Design review: a minibinder against dephospho-CoA kinase

The binder covered a surface of dephospho-CoA kinase from Aquificaceae made up of a charged helix, the loop that follows it, and neighboring strands with acidic loops at their ends. All structures and outcomes described here were predicted computationally, and none was tested by experiment.

Target sequence: MKDWKIYEKKLGELKDYLEKNYATNPDVEVRLLLPYEEGFYHDREVPYILVKYYIDEERFHERKIELFDYYLDKDTKEIINMLTAMIEEFIMEIEQSEYGGG

Starting binder, 92 residues: DREAREKLDRLSPKGRRLVRFIRRKTGLSLEDAINIYGLLAGDPDGYEELRPFNEERLDRRMREHPERYRLFKSADDLFRAIYEVVREELRQ

Structure prediction before any mutation:
């Protein structure tokens, strides 16, 4: 992994877009976490998307999507499309497992 | 607390979901989130009367955790966003 700081501007753009896009969804929280941020938990300095789906007062499901340099080298629009698809797939998987495919 | 839990249990599934949303977005207590929801759902004038007190606490939290609330310029901005979500969900 190259130093994530060379992607700082692109990571900021991705963070703003993705967090805003999900900010008003009452069931889902999306965060892009950088190594210096509070709540960052990873044994390597690799930025990641944290997706949480809240089920009730006590339960949620979560997934980390790591943003490696070979991923970040792609065009920003391409990265956004791929991440949105992965987040939506996760959401559908949780909804299917919790409420049936129905 | 038992009293807050009883109030929560009397809400519809949608109401409980919106209380969780308010609590998560504001970082306020369950009791506060229930009160905010109840006002937004049934007594908007009462909501406006209590808003300065809720905004003071949220403004303090936003100053202490600026990255957590970076998408919102102020407590007022955040409460407006919450209001819009709650009202839209209740319309459906």
């Amino acid at each position: 992994m190259k130093d994530w700081k060379i992607y700082e501007k692109k990571l900021g753009e991705l963070k703003d877009y993705l967090e805003k896009n999900y900010a008003t969804n009452p069931d889902v929280e999306v965060r892009l976490l950088l190594p210096y941020e509070e709540g960052f938990y990873h044994d390597r300095e690799v930025p990641y998307i944290l997706v949480k789906y809240y089920i009730d007062e006590e339960r949620f499901h979560e997934r980390k999507i790591e943003l490696f340099d070979y991923y970040l080298d792609k065009d920003t629009k391409e990265i956004i499309n791929m991440l949105t698809a992965m987040i939506e797939e996760f959401i559908m998987e949780i909804e299917q497992s919790e409420y049936g495919g129905g | 607390d038992r009293e807050a839990r009883e109030k929560l249990d009397r809400l519809s599934p949608k109401g409980r979901r919106l209380v969780r949303f308010i609590r998560r977005k504001t970082g306020l207590s369950l009791e506060d989130a229930i009160n905010i929801y109840g006002l937004l759902a049934g007594d908007p004038d009462g909501y406006e009367e209590l808003r300065p007190f809720n905004e003071e606490r949220l403004d303090r939290r936003m100053r202490e955790h600026p990255e957590r609330y970076r998408l919102f310029k102020s407590a007022d901005d955040l409460f407006r966003a919450i209001y819009e979500v709650v009202r839209e969900e209740l319309r459906q």

In the starting model, binder helix 2 supplied much of the interface. Its R17 and R20 formed salt bridges with target D27 and E57, F21 rested on target P26, and R24 and K25 hydrogen-bonded to the target backbone. In a binder loop, E67 lay near target E37, while R70 and L71 met the charged helix.

Design 1. L18Y, in binder helix 2, ranked higher than the start. The leucine had made no consistent contact with the target, whereas the tyrosine lay against target P26. Aromatic rings pair well with proline, which may explain the gain. This design became the running best.

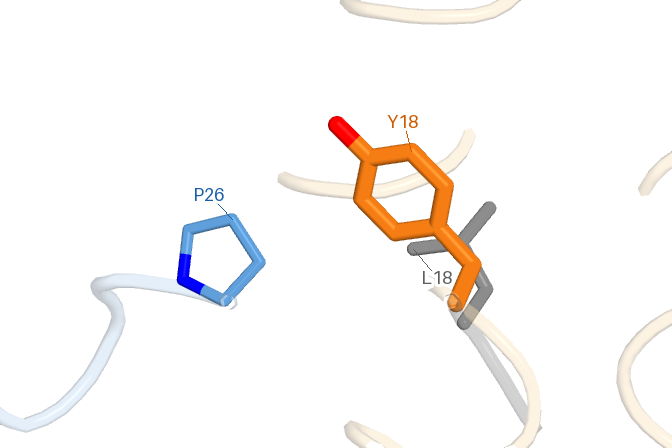
L18Y beside target P26, with the old side chain in gray, the new one in orange and the target in blue. In every panel, a dashed line is a polar contact in that particular model; only those that persist from model to model count as bonds in the text.

Design 2. E67R, in the binder loop, was predicted to destabilize the complex greatly and was dropped. The glutamate had been close to the like charge of target E37, so arginine might have seemed a better match. However, the mutant could not be placed reliably on the target, leaving no contacts to explain the result.

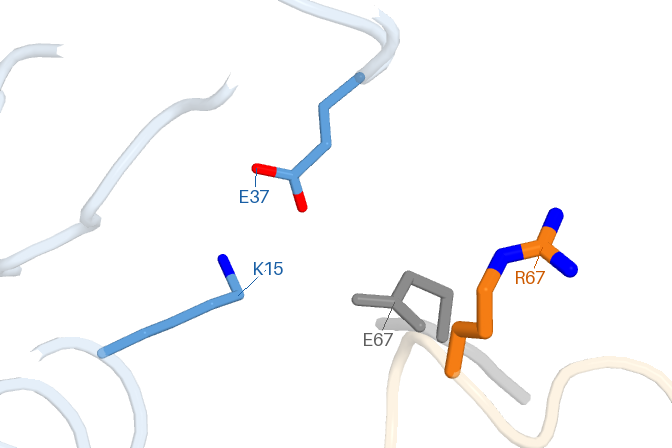
E67R with target K15 and E37.

Design 3. R63D in helix 5, with R70D and L71R in the loop, ranked far below the running best. R63 had no lasting target contact, R70 had formed salt bridges with target D16 and E19, and L71 had leaned on target E19 and K20. The mutant's binding position was uncertain. An aspartate facing the acidic D16 and E19 could have been repelled, but the mutations were not separated, and none was kept.

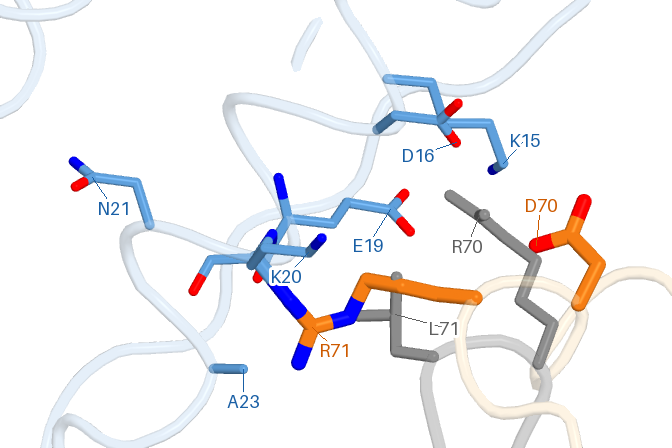
L71R and R70D with target K15, D16, E19, K20, N21 and A23.

Design 4. R51K in helix 4, E67R in the loop and A81M in helix 6 together increased predicted affinity. Position 51 had no regular target contact before or after. R67 removed the like-charge pairing with target E37 and grazed Y36. M81 settled against target T24, which alanine had scarcely reached, and binder K25 gained packing with target A23. Since E67R alone had ranked far lower, its companions evidently mattered, though no single mutation could be credited. All three were carried forward.

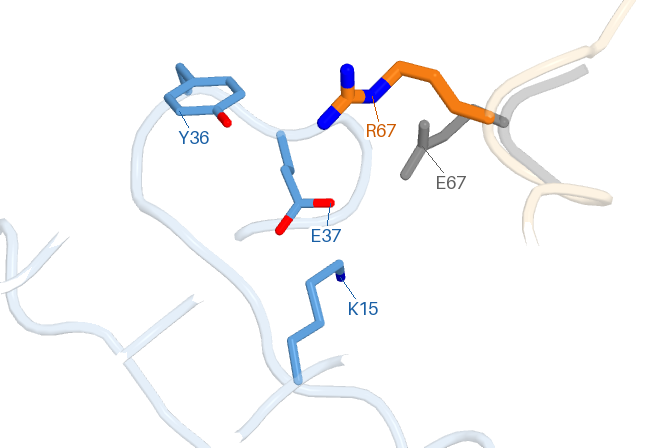
E67R with target K15, Y36 and E37.

Design 5. R70S, in the loop, was computed to be favorable and joined the running best. The arginine had bridged to target D16 and E19, but had also pressed against the positively charged K15. Serine only brushed K15 and D16, while binder R67 gained packing and a backbone hydrogen bond with K15, despite their like charges. A small residue at 70 may have let the loop seat better, outweighing the lost salt bridges.

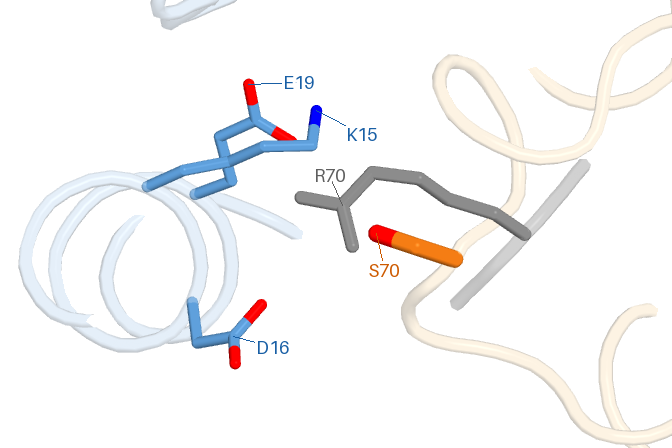
R70S with target K15, D16 and E19.

Design 6. R67E, which restored the starting loop residue, sharply decreased predicted affinity. Besides its K15 contacts, R67 had lain along target L34 and E37, hydrogen-bonded to the L32 backbone and formed a salt bridge with E37. Glutamate kept none of this and sat near the like charge of target E38. In this version of the loop, the acidic patch apparently favored arginine, and R67 stayed.

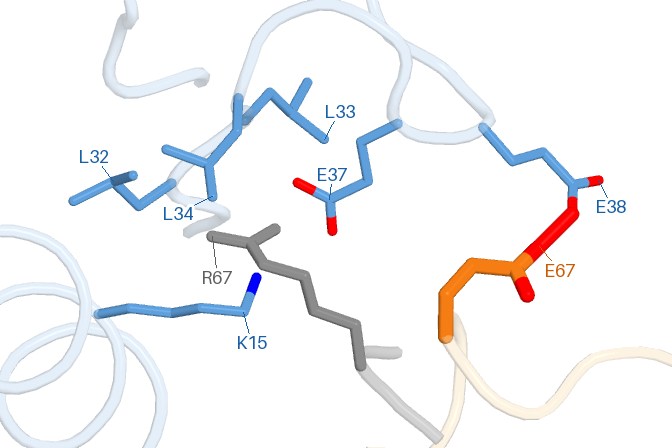
R67E with target K15, L32, L33, L34, E37 and E38.

Design 7. S70Q, also in the loop, ranked lower and was discarded. Glutamine made more contact than serine, resting on target K15 and hydrogen-bonding to D16, and binder L71 also reached D16. These gains did not explain the outcome, although it fitted the idea that position 70 was better left small.

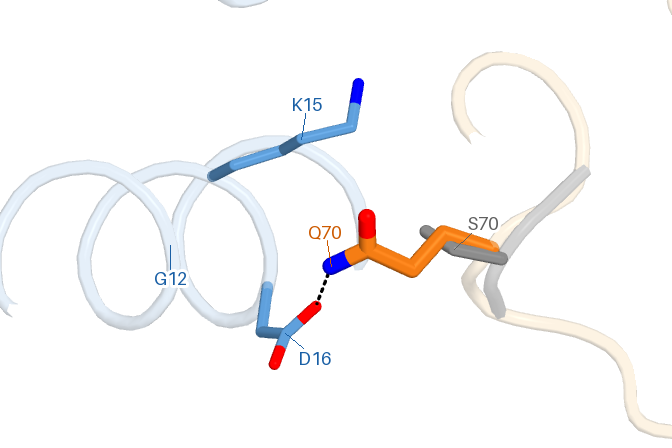
S70Q with target G12, K15 and D16.

Design 8. F21W, in helix 2, left the ranking essentially unchanged. Phenylalanine had covered target T24, N25 and P26, and tryptophan retained T24 and P26. Elsewhere, binder R5 lost its salt bridge to target E58, L8 its contact with target E57, and R24 its bond to the target N25 backbone. The larger ring seemed tolerated without offering an advantage, so F21 remained.

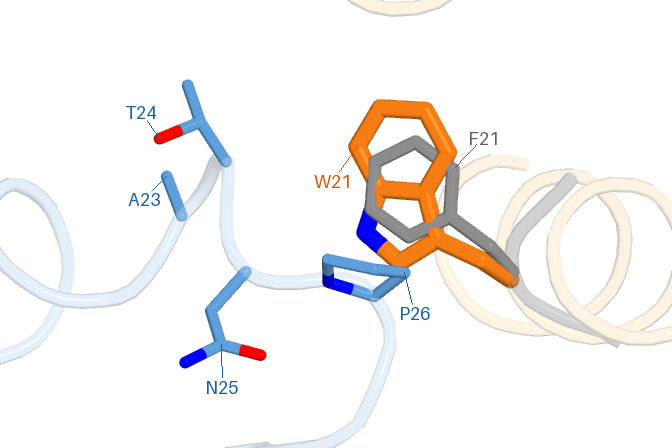
F21W with target A23, T24, N25 and P26.

Design 9. R24A, in helix 2, was expected to hurt binding severely and was not kept. The arginine had hydrogen-bonded to the backbone of target N25 and P26 and lain against E29 and Y54, whereas alanine hardly reached E29. Binder R20 also moved its salt bridge from target E57 to D27 and met Y54. That rearrangement apparently could not replace the reach and hydrogen-bond donors of R24.

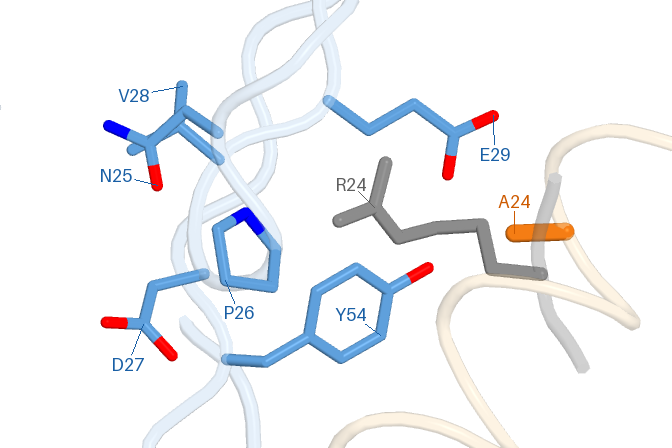
R24A with target N25, P26, D27, V28, E29 and Y54.

Design 10. L30V in helix 3, with R67E and Y69F in the loop, was computed to be strongly unfavorable. Positions 30 and 69 had no persistent target contact in either form. E67 again exchanged the arginine's network for a place near target E38, and binder R5, L8 and R24 lost contacts too. Given design 6, R67E was probably enough to account for the drop, leaving the effects of the other two unknown. The running best was unchanged.

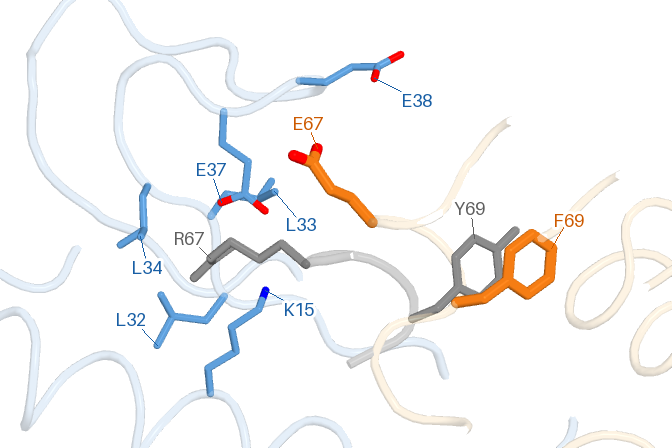
R67E and Y69F with target K15, L32, L33, L34, E37 and E38.

Design 11. With V85Q, in helix 6, predicted affinity decreased. Both side chains sat against target T24, so the contacts gave no clear reason. The compact, nonpolar valine may have suited the threonine's methyl group better than a flexible amide did, and it was retained.

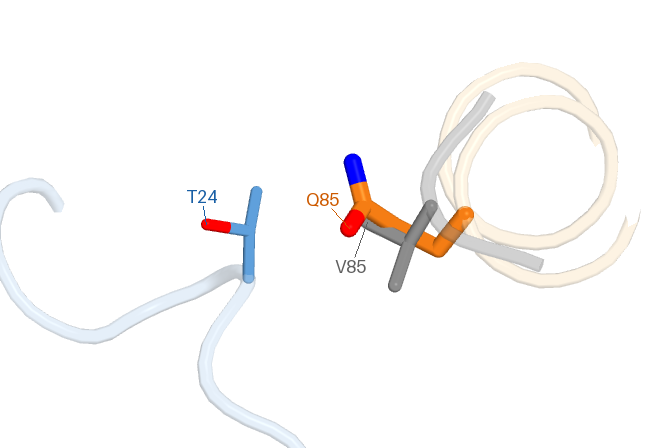
V85Q with target T24.

Design 12. R68K, in the loop, ranked about level with the running best. Arginine had rested against target R31 despite their shared positive charge, while lysine made only glancing contact. Reduced packing and reduced repulsion may have cancelled out. R68 stayed.

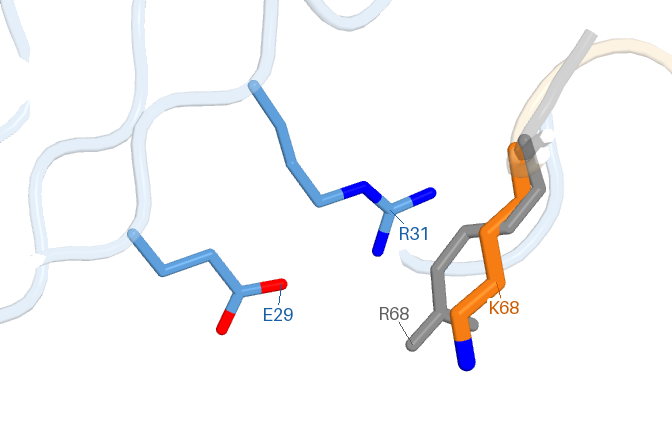
R68K with target E29 and R31.

Design 13. F21S, in helix 2, was predicted to destabilize the complex heavily and was rejected. Without the ring that had spanned target T24, N25 and P26, no dependable binding arrangement emerged. Since tryptophan had been tolerated, the likely problem was that a small, polar serine could not cover this stretch of loop.

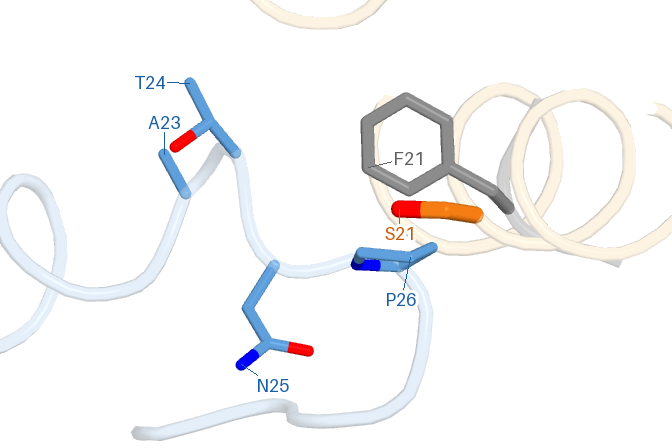
F21S with target A23, T24, N25 and P26.

Design 14. R17F, in helix 2, ranked far lower. Arginine had both contacted target P26 and formed a salt bridge with D27, and the mutant's position on the target was unresolved. Phenylalanine might suit the proline but cannot pair with the aspartate, suggesting that charge mattered here. R17 was kept.

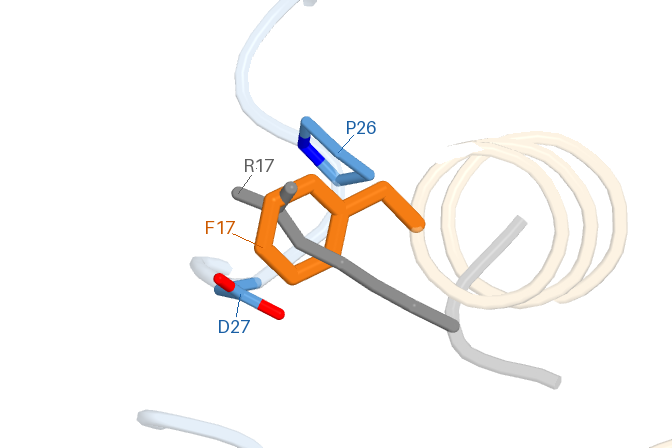
R17F with target P26 and D27.

Design 15. R16N, in helix 2, was expected to hurt binding and was set aside. Arginine had lain against target E57, while the shorter, neutral asparagine held no stable contact. Binder R5 gained a salt bridge to E57 as R20 lost its own, and R24 lost its bond to the target N25 backbone. R16 may therefore have helped organize the binder's charges around this acidic loop.

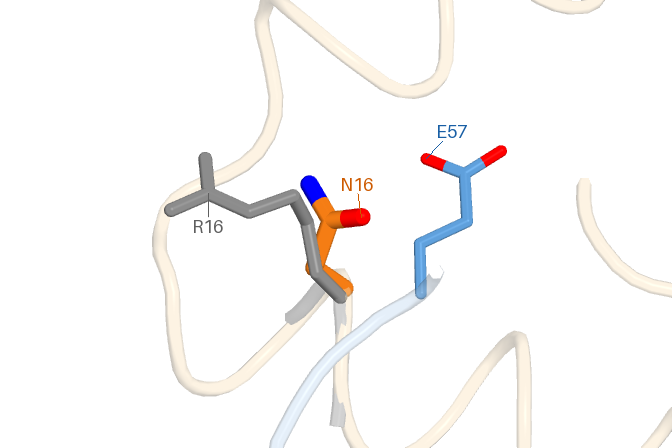
R16N with target E57.

Design 16. F21P, in helix 2, brought a large decrease in predicted affinity and was not adopted. The mutant could not be positioned with confidence. Proline removed the aromatic cover over target T24, N25 and P26 and, lacking a backbone NH, may also have distorted the helix.

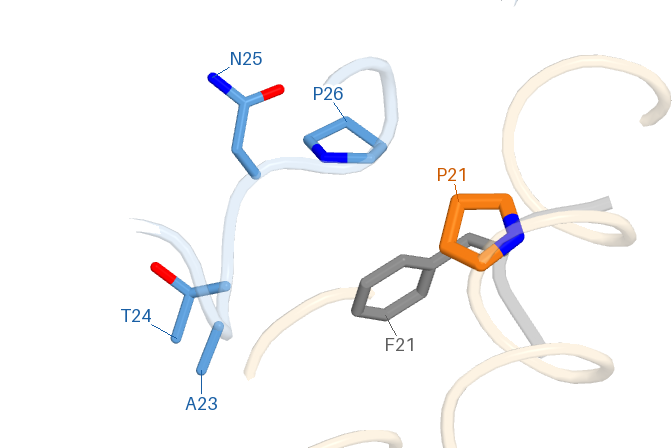
F21P laid onto the earlier design's pose, with target A23, T24, N25 and P26.

The best design overall was design 5, carrying L18Y, R51K, E67R, R70S and A81M. It ranked far higher than the start, and its interface was predicted with confidence.

Final sequence: DREAREKLDRLSPKGRRYVRFIRRKTGLSLEDAINIYGLLAGDPDGYEELKPFNEERLDRRMREHPRRYSLFKSADDLFRMIYEVVREELRQ

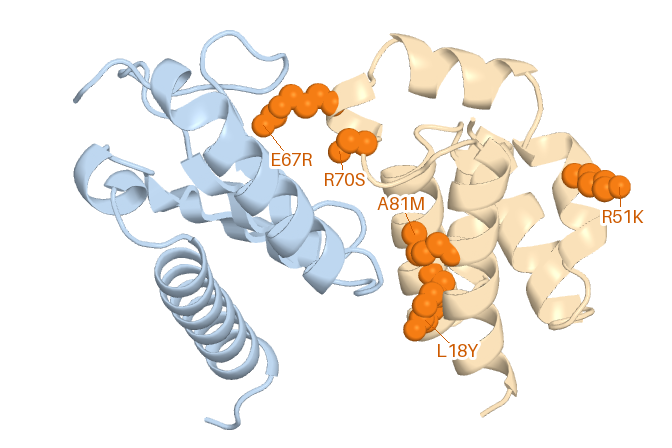
The whole final complex, with the target in pale blue, the binder in pale orange and side chains that differ from the start as orange spheres.

The predictions favored a binder whose helix 2 covered the target loop around P26 with aromatic side chains: tyrosine at 18, and phenylalanine or tryptophan at 21. Around these they favored arginines, with R17 paired to target D27, R24 bonded to the loop backbone, and R16 beside target E57, where the unmutated R20 also formed a salt bridge. Nonpolar M81 and V85 covered target T24, although M81 was never tested alone. In the binder loop, the predictions favored a small serine at 70 and an arginine at 67 facing target E37, the latter only alongside the other retained mutations. They disfavored serine or proline at 21, replacing the arginines at 16, 17 or 24, glutamine at 70 or 85, and a return to glutamate at 67 once that arginine was engaged.